# A minibinder on the strand face of SecB

The binder covered a face of the *Mammaliicoccus* protein-export chaperone SecB built mainly from strands, where aromatic and aliphatic side chains lay among charged ones, with loops alongside.

Target sequence: MSNSPLIFKDYIVTETYLKTNLKFKQENMRKVSITQDFSADIAYDMNGVSYVQLNLEIKNEKDESPFDLSVSIVGFFELNSEEYEEEDYINLLKVNAVAILYPYLRSIVTDVTSKANAFNPLILPPMNIASMLKEEKKIKVTKVPIDN

Starting binder, 85 residues: DSLDDRLDRFFRRSAGASGAGGGDGPFPDDPRRRRFRNRLKQAFADFLDAKRAVPDSDRARRSEITRAFQDRLRRIFRAYEAESQ

Structure prediction before any mutation:
Amino acid sequence: MSNSPLIFKDYIVTETYLKTNLKFKQENMRKVSITQDFSADIAYDMNGVSYVQLNLEIKNEKDESPFDLSVSIVGFFELNSEEYEEEDYINLLKVNAVAILYPYLRSIVTDVTSKANAFNPLILPPMNIASMLKEEKKIKVTKVPIDN
Amino acid sequence: DSLDDRLDRFFRRSAGASGAGGGDGPFPDDPRRRRFRNRLKQAFADFLDAKRAVPDSDRARRSEITRAFQDRLRRIFRAYEAESQ
Repeated sequence: MSNSPLIFKDYIVTETYLKTNLKFKQENMRKVSITQDFSADIAYDMNGVSYVQLNLEIKNEKDESPFDLSVSIVGFFELNSEEYEEEDYINLLKVNAVAILYPYLRSIVTDVTSKANAFNPLILPPMNIASMLKEEKKIKVTKVPIDN
Repeated sequence: DSLDDRLDRFFRRSAGASGAGGGDGPFPDDPRRRRFRNRLKQAFADFLDAKRAVPDSDRARRSEITRAFQDRLRRIFRAYEAESQ
């Protein structure tokens, strides 16, 4: 129940942007590798307050993508444990918090691309998003000093 | 125990009888919850505005802005929890 050391407080979608590439042809969707640029920005303090921003960007450079897409989601989290080391807290944010937000990001991308009615919707797969972000070095972590 | 093993146990426990990872989602949609979310939204907007007004190279000033934001988040969390009781 709420025995979890990491508590998800809420989230906000801070950006949803889609600009359709009217020159892109649906039949080319399977032939073109669409570059999906994921990133995460994390800030935390030792009072247990943190936020995680998960971002996806697709840029239509040289008309090689069906659209320009930008979606950003921010999750707010609290750590309620005196039993965890700082390193474990950071890893809960990099892994658990990111994994909590990814399904919401997936849903938004599907909804936005589906509602545009220009191409088949982009359905992001379930995946270990945290591992991909780590491997691609796309996680930025900021430790926030506490006051007094 | 690897970090992956610890997190895997955490995830399985959270998905147990309740089936919730970090709580029930989506969150309740009532006026008190919407007010909480609006306060989070406003705090985040003010935070971004404050950071935009300071050069990226001024790390000390940007750190102060983020600290103030985190303090504000903590107050928002505690107020909501107090109202929930």

Every binding outcome, like every structure, came from prediction rather than measurement. Each design made swaps in the template, meaning the best binder so far, and only an improvement replaced it.

## Design 1: F77H

Binder Phe77, in helix 3, lay against target Lys9, Val49, Phe76 and Glu78. With F77H in place, predicted binding was far worse. Histidine hydrogen-bonded to Glu78 but left Val49 and Phe76, suggesting that the polar bond could not replace nonpolar contact.

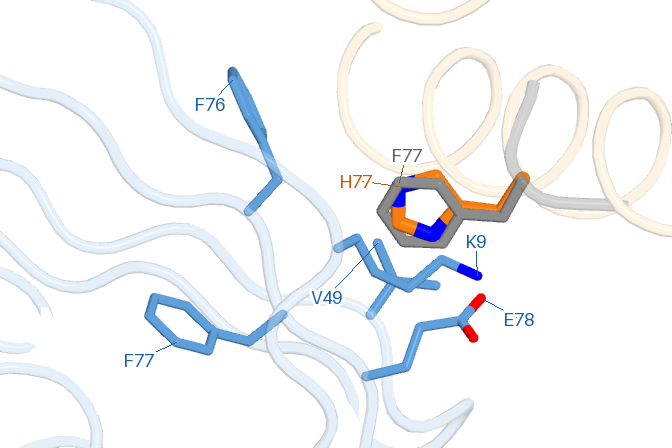
F77H beside target Lys9, Val49, Phe76 and Glu78, with the old side chain gray, the new orange and target residues blue. Dashes in these pictures mark polar contacts in a single prediction; some don't hold up in repeat predictions, and the text doesn't count them.

## Design 2: L7Q, F44A, R67N, F77E

Binder Leu7 had no steady partner, Phe44 and Phe77 shared target Phe76, and Arg67 paired with target Asp147. This variant was expected to bind far less tightly than the template. It could not be placed reliably; losing both rings may have contributed.

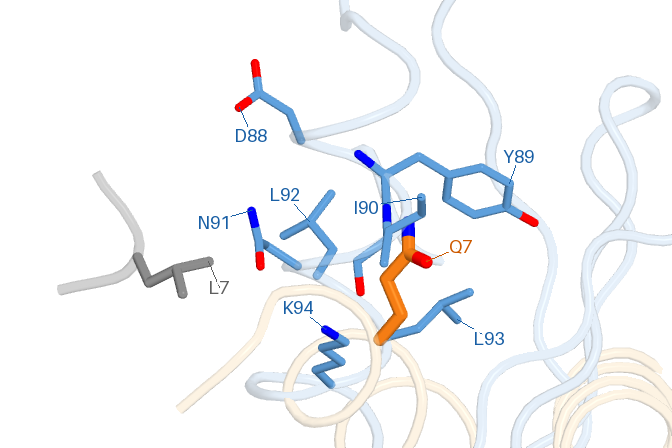
L7Q overlaid on the earlier pose, near target Asp88 through Lys94.

## Design 3: L7R

Binder Leu7, in helix 1, made no lasting target contact. Swapped into the template, L7R severely impaired modelled binding. No dependable pose emerged, and the contacts did not explain the loss.

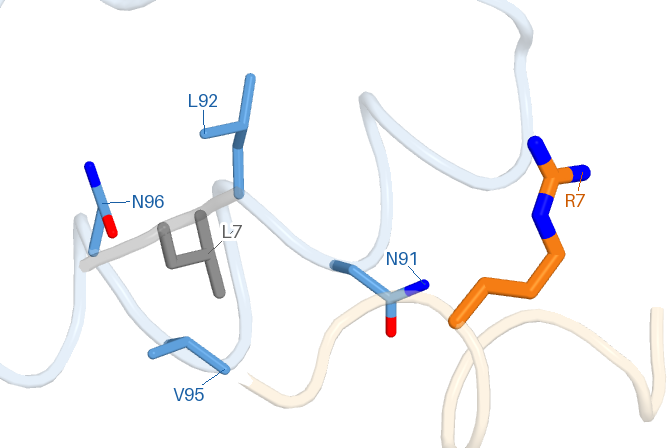
L7R overlaid on the earlier pose, near target Asn91, Leu92, Val95 and Asn96.

## Design 4: L7E, F10L, K41R, F77L

Binder Leu7 and Phe10 lacked steady partners, Lys41 touched target Ile12, and Phe77 reached target Val49 and Phe76. The predicted outcome was essentially no change. In a shifted pose, Leu77 kept Val49 but not Phe76, Arg41 kept Ile12, and binder Gln70 hydrogen-bonded to target Asp45. Leucine perhaps preserved enough nonpolar bulk.

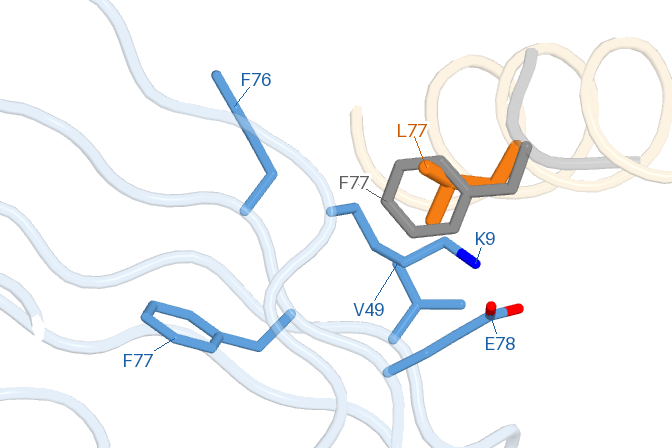
F77L beside target Lys9, Val49, Phe76 and Glu78.

## Design 5: L3V, R37H, Q70E, R74Q

Binder Arg37 and Arg74 formed salt bridges with target Asp10 and Asp45, Gln70 hydrogen-bonded to the backbone of target Val49, and Leu3 had no regular partner. With these swaps, predicted binding was far worse. The pose was uncertain, but removing both arginines plausibly hurt.

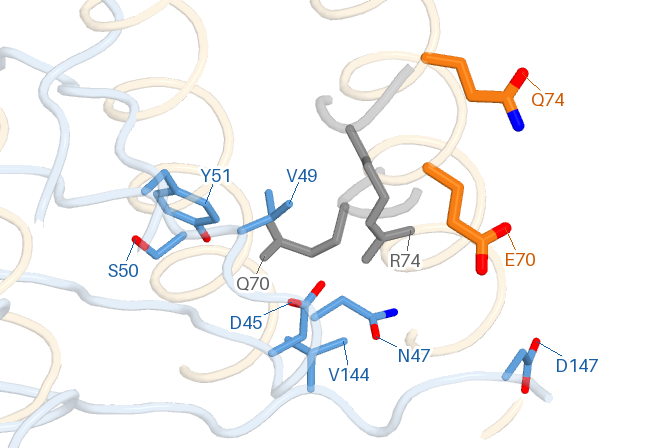
Q70E and R74Q overlaid on the earlier pose, near target Asp45, Asn47 and Val49.

## Design 6: Q70M

Binder Gln70, in helix 3, touched target Val144 and bonded to the backbone of target Val49. Taken alone, Q70M was expected to tighten binding, and this design became the template. The binder shifted, and methionine lay against target Tyr44, Asp45, Val49, Ser50, Tyr51 and Val144. Filling this partly nonpolar site apparently outweighed the lost hydrogen bond.

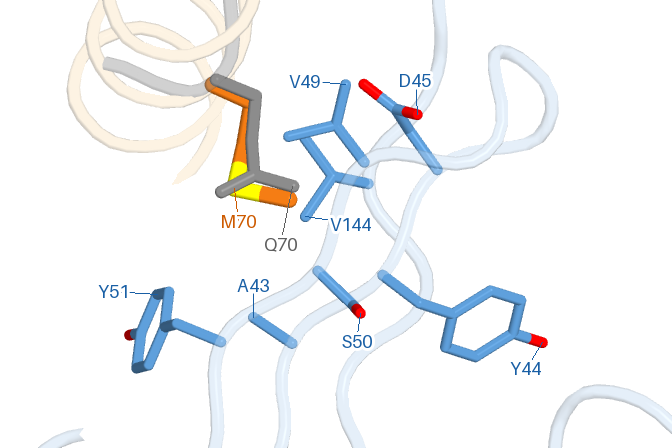
Q70M among target Tyr44, Asp45, Val49, Tyr51 and Val144.

## Design 7: F44Y

Binder Phe44, in helix 2, rested on target Thr14, Val74 and Phe76. Swapped into the template, F44Y left predicted binding about the same and was not kept. Tyrosine retained those contacts and hydrogen-bonded to target Gln53, perhaps only repaying the cost of taking its hydroxyl out of water.

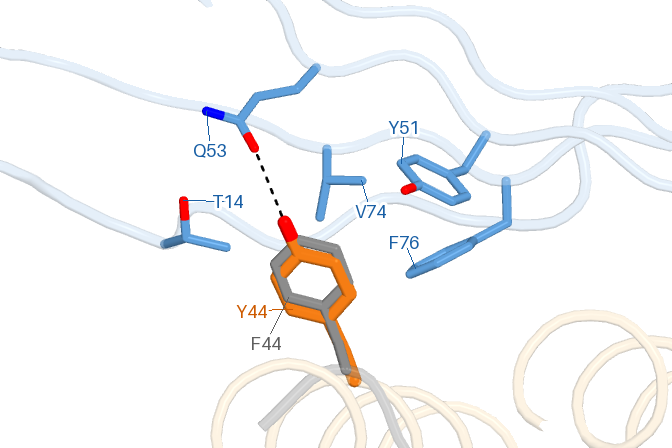
F44Y beside target Thr14, Gln53, Val74 and Phe76.

## Design 8: K41D, F44L, F77V, R78Y

Binder Lys41 touched target Ile12, Phe44 and Phe77 met target Phe76, and Arg78 paired with target Glu78. The outcome for computed binding was a steep decline. No trustworthy pose remained; smaller nonpolar side chains and the missing salt bridge were both possible causes.

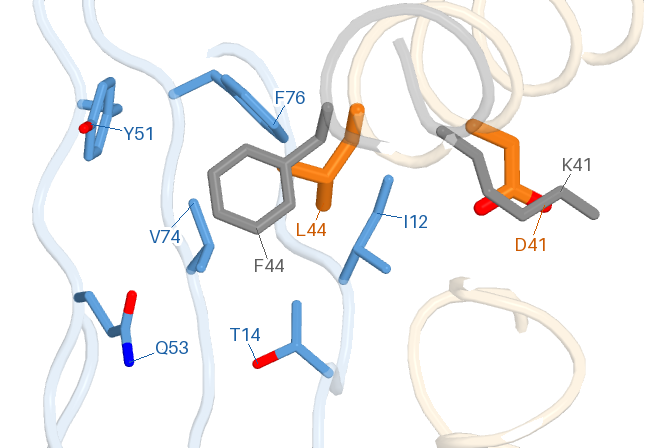
F44L and K41D near target Ile12, Thr14, Val74 and Phe76.

## Design 9: F27M, F36Y, R74Q, R78E

The binder's loop residue Phe27 covered target Phe8 through Tyr11, while Phe36, Arg74 and Arg78 met target Lys9, Val49 and Glu78 respectively. With these swaps, predicted binding was far worse. Placement was unreliable, though the new glutamate might have repelled target Glu78.

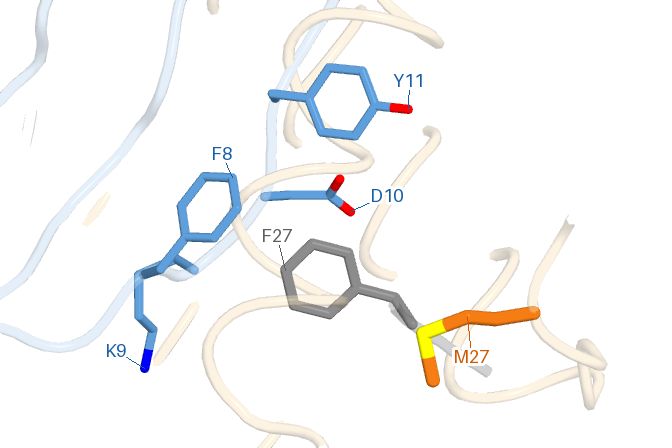
F27M overlaid on the earlier pose, beside target Phe8 through Tyr11.

## Design 10: D4A, P26G, R67E, F77T

Binder Asp4 and Arg67 formed salt bridges with target Arg106 and Asp147, Pro26 lacked a steady partner, and Phe77 met target Lys9, Val49, Phe76 and Glu78. This variant was expected to bind far less tightly. The binder moved, both bridges disappeared, and Thr77 kept only Glu78. Any of these losses could have mattered.

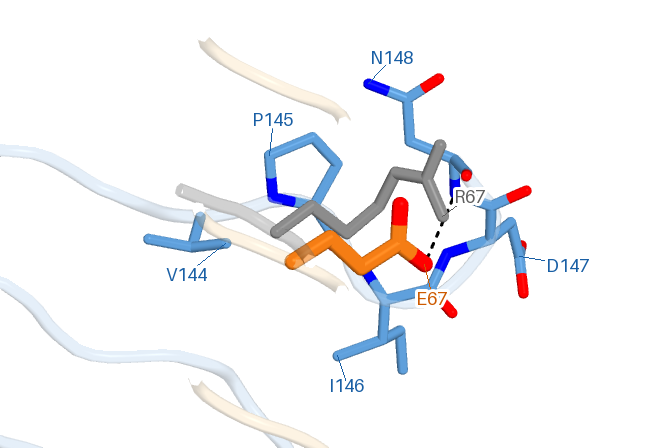
R67E beside target Val144, Pro145 and Asp147.

## Design 11: F10I, F44Y, S63L, M70L

Binder Phe10 had no steady contact, Phe44 rested on target Thr14, Val74 and Phe76, Ser63 grazed target Pro145, and Met70 filled the site around target Val49. Together, the swaps boosted predicted binding, and all entered the template.

In the adjusted pose, Leu63 covered target Val144 and Pro145, binder Tyr44 bonded to target Gln53, and Leu70 kept most of methionine's partners. Added nonpolar contact with the target loop was a plausible reason, but only F44Y had been tested alone, without gain.

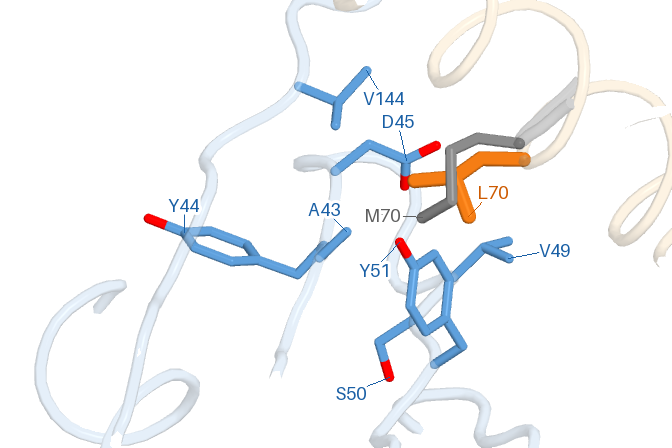
M70L among target Tyr44, Asp45, Val49, Tyr51 and Val144.

## Design 12: R78F

Binder Arg78, in helix 3, paired with target Glu78 while lying near the like-charged target Lys9. The predicted result of R78F was a large decline in binding. The pose shifted, and phenylalanine only brushed target Val144. The salt bridge had probably helped position this helix.

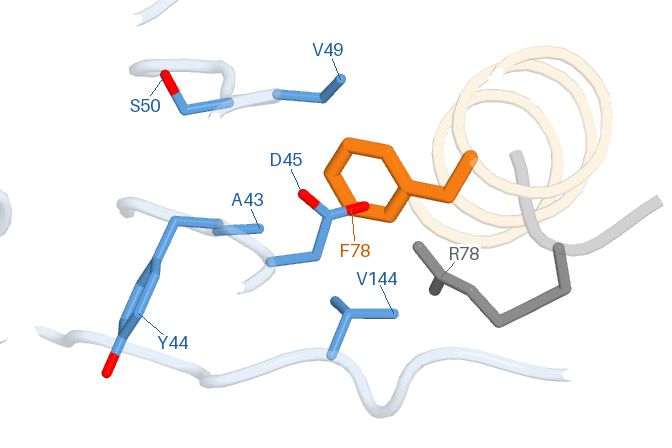
R78F near target Asp45, Val49 and Val144, with the old binder overlaid on the new pose.

## Design 13: P26F, F27H, R37Y, F47W

Binder Pro26 touched target Tyr104, Phe27 covered target Phe8 through Tyr11, Arg37 paired with target Asp10, and Phe47 met target Tyr51. With these swaps, modelled binding was worse. The binder shifted and both loop positions disengaged, while Tyr37 touched target Asp10 and Ile12 and Trp47 kept Tyr51. Lost loop contacts or the lost salt bridge could have been responsible.

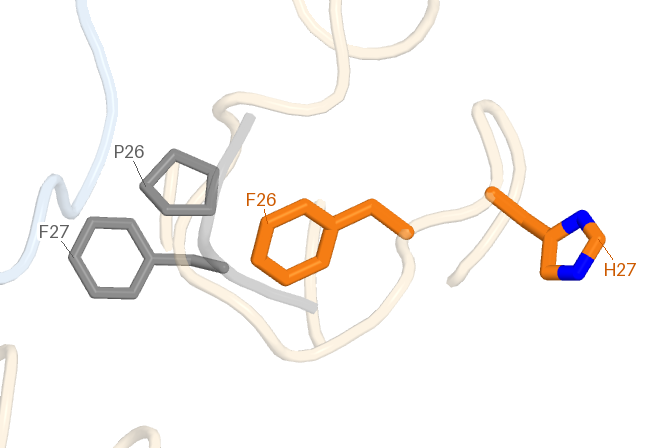
F27H and P26F, with the old binder overlaid on the new pose and no target residue near enough to draw.

## Design 14: L40F

Binder Leu40, in helix 2, sat against target Asp10 and Phe76. Taken alone, L40F was expected to weaken binding. Phenylalanine kept both partners, but the pose moved: despite new contacts elsewhere, binder Phe36 lost target Lys9 and Leu70 lost target Tyr51. The ring was probably too bulky here.

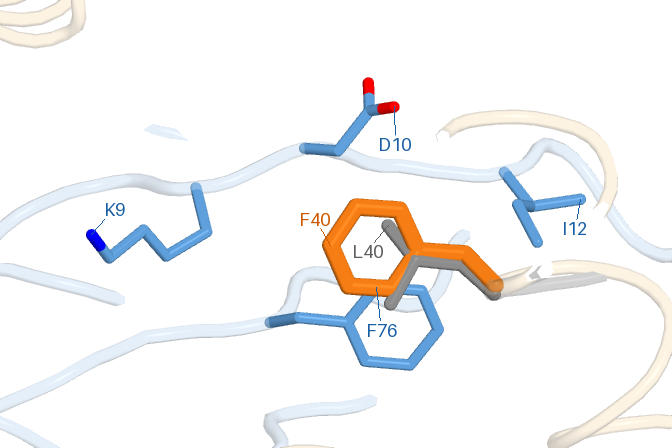
L40F beside target Lys9, Asp10, Ile12 and Phe76.

## Design 15: F27H, R33H, R37K, L70D

Binder Phe27, Arg33 and Arg37 converged on target Asp10, Arg33 also bonded to the backbone of target Lys9, and Leu70 touched target Asp45 and Val49. Introduced together, the swaps severely impaired predicted binding. No convincing pose resulted. An acid in the partly nonpolar site beside Asp45 was one likely liability.

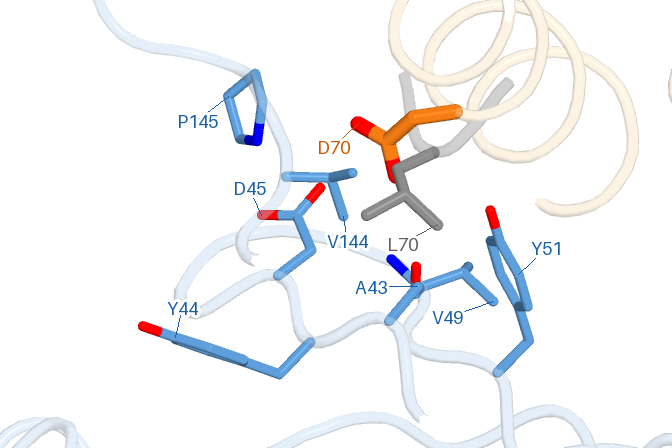
L70D near target Asp45, Val49, Tyr51 and Val144.

## Design 16: K51N, L63Y, R67E, F77L

Binder Lys51 grazed target Tyr51, Leu63 and Arg67 met target Val144, and Phe77 touched target Lys9, Val49 and Glu78. The outcome for computed binding was a sharp decline. Tyr63 and Leu77 kept their predecessors' partners, but Glu67 lay near target Asp147, and binder Tyr44 and Phe69 lost target Phe76. Charge repulsion and looser packing may both have contributed.

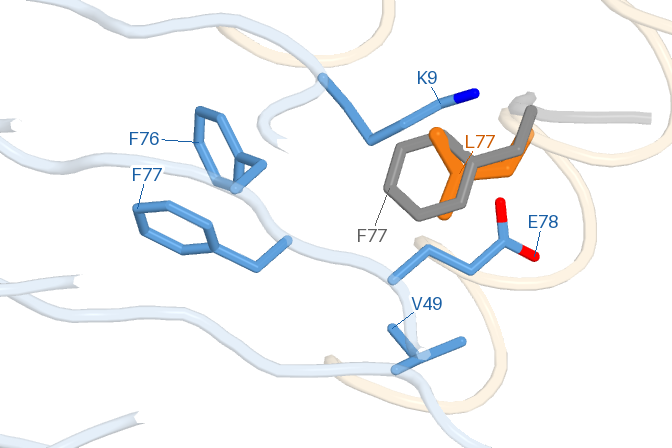
F77L near target Lys9, Val49, Phe76 and Glu78.

## Design 17: K41R

Binder Lys41, in helix 2, leaned on target Ile12. With K41R in place, predicted binding was about the same, and the template stood. Arginine only skimmed Ile12, suggesting that close contact there mattered little.

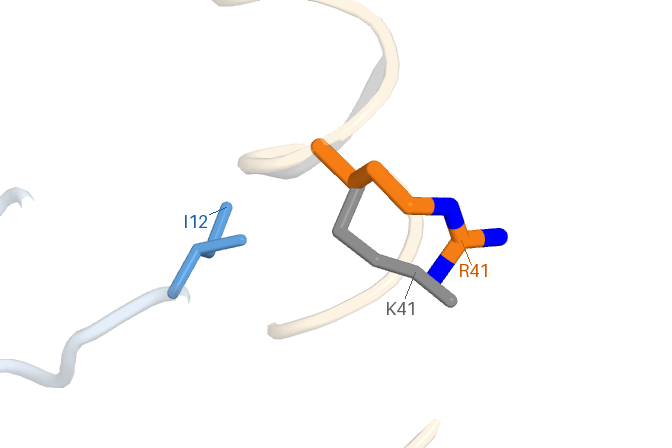
K41R beside target Ile12.

## Design 18: F47L, L63M, R67H, L73R

Binder Phe47 met target Tyr51, Leu63 and Arg67 touched target Val144, and Leu73 covered target Val49 and Phe76. This variant was expected to bind far less tightly. Its pose was unresolved, though burying arginine against that nonpolar pair would probably have been costly.

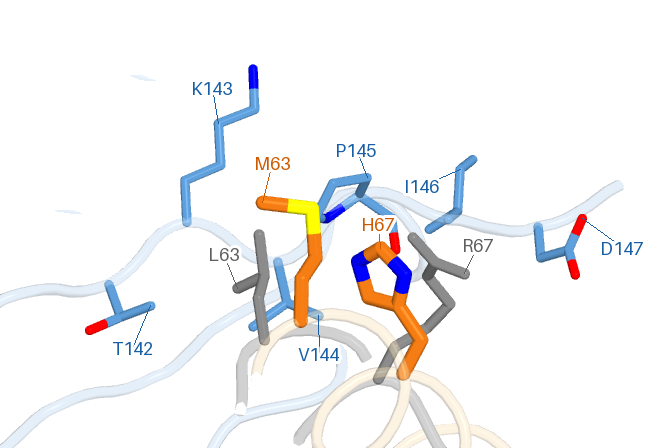
R67H and L63M overlaid on the earlier pose, near target Thr142 through Asp147.

## Design 19: K41T, L70K, D71Y, F77E

Binder Lys41 touched target Ile12, Asp71 lay near the like-charged target Asp45, and Leu70 and Phe77 shared target Val49. Swapped into the template, these changes greatly impaired modelled binding. No reliable placement emerged, plausibly because charges replaced nonpolar side chains around Val49.

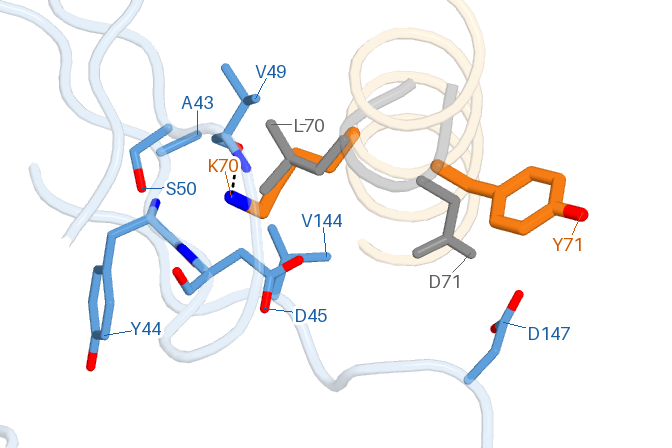
L70K and D71Y near target Asp45, Val49, Val144 and Asp147.

## What the predictions favored

Design 11 was the best overall. It carried F10I, F44Y, S63L and Q70L (by way of methionine) and was predicted to bind far better than the start.

Final binder: DSLDDRLDRIFRRSAGASGAGGGDGPFPDDPRRRRFRNRLKQAYADFLDAKRAVPDSDRARRLEITRAFLDRLRRIFRAYEAESQ

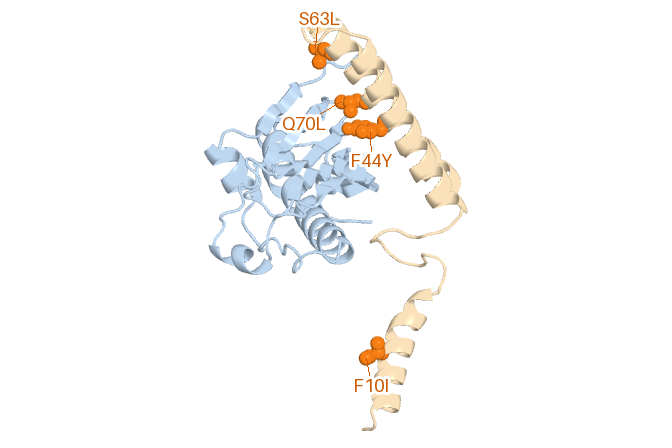
The final complex, with the target pale blue, the binder pale orange and side chains differing from the start as orange spheres.

The predictions favored a nonpolar face on binder helices 2 and 3, laid over target Val49, Tyr51, Phe76 and Val144. Single swaps supported a hydrophobic side chain at binder position 70, leucine over phenylalanine at 40, phenylalanine over histidine at 77, and arginine at 78, opposite target Glu78. Position 44 accepted phenylalanine or tyrosine, and 41 lysine or arginine.

Grouped swaps gave weaker support for binder Leu63 on the target loop, Leu73 in the nonpolar center, and Phe27, Arg33 and Arg37 around target Asp10. The predictions disfavored designs with charges at binder positions 70, 73 or 77, small side chains at 77, or glutamate at 67 near target Asp147, although none of these was tested alone. Arginine at binder position 7 was strongly disfavored by itself, so even a position without steady target contact was not safe to change freely.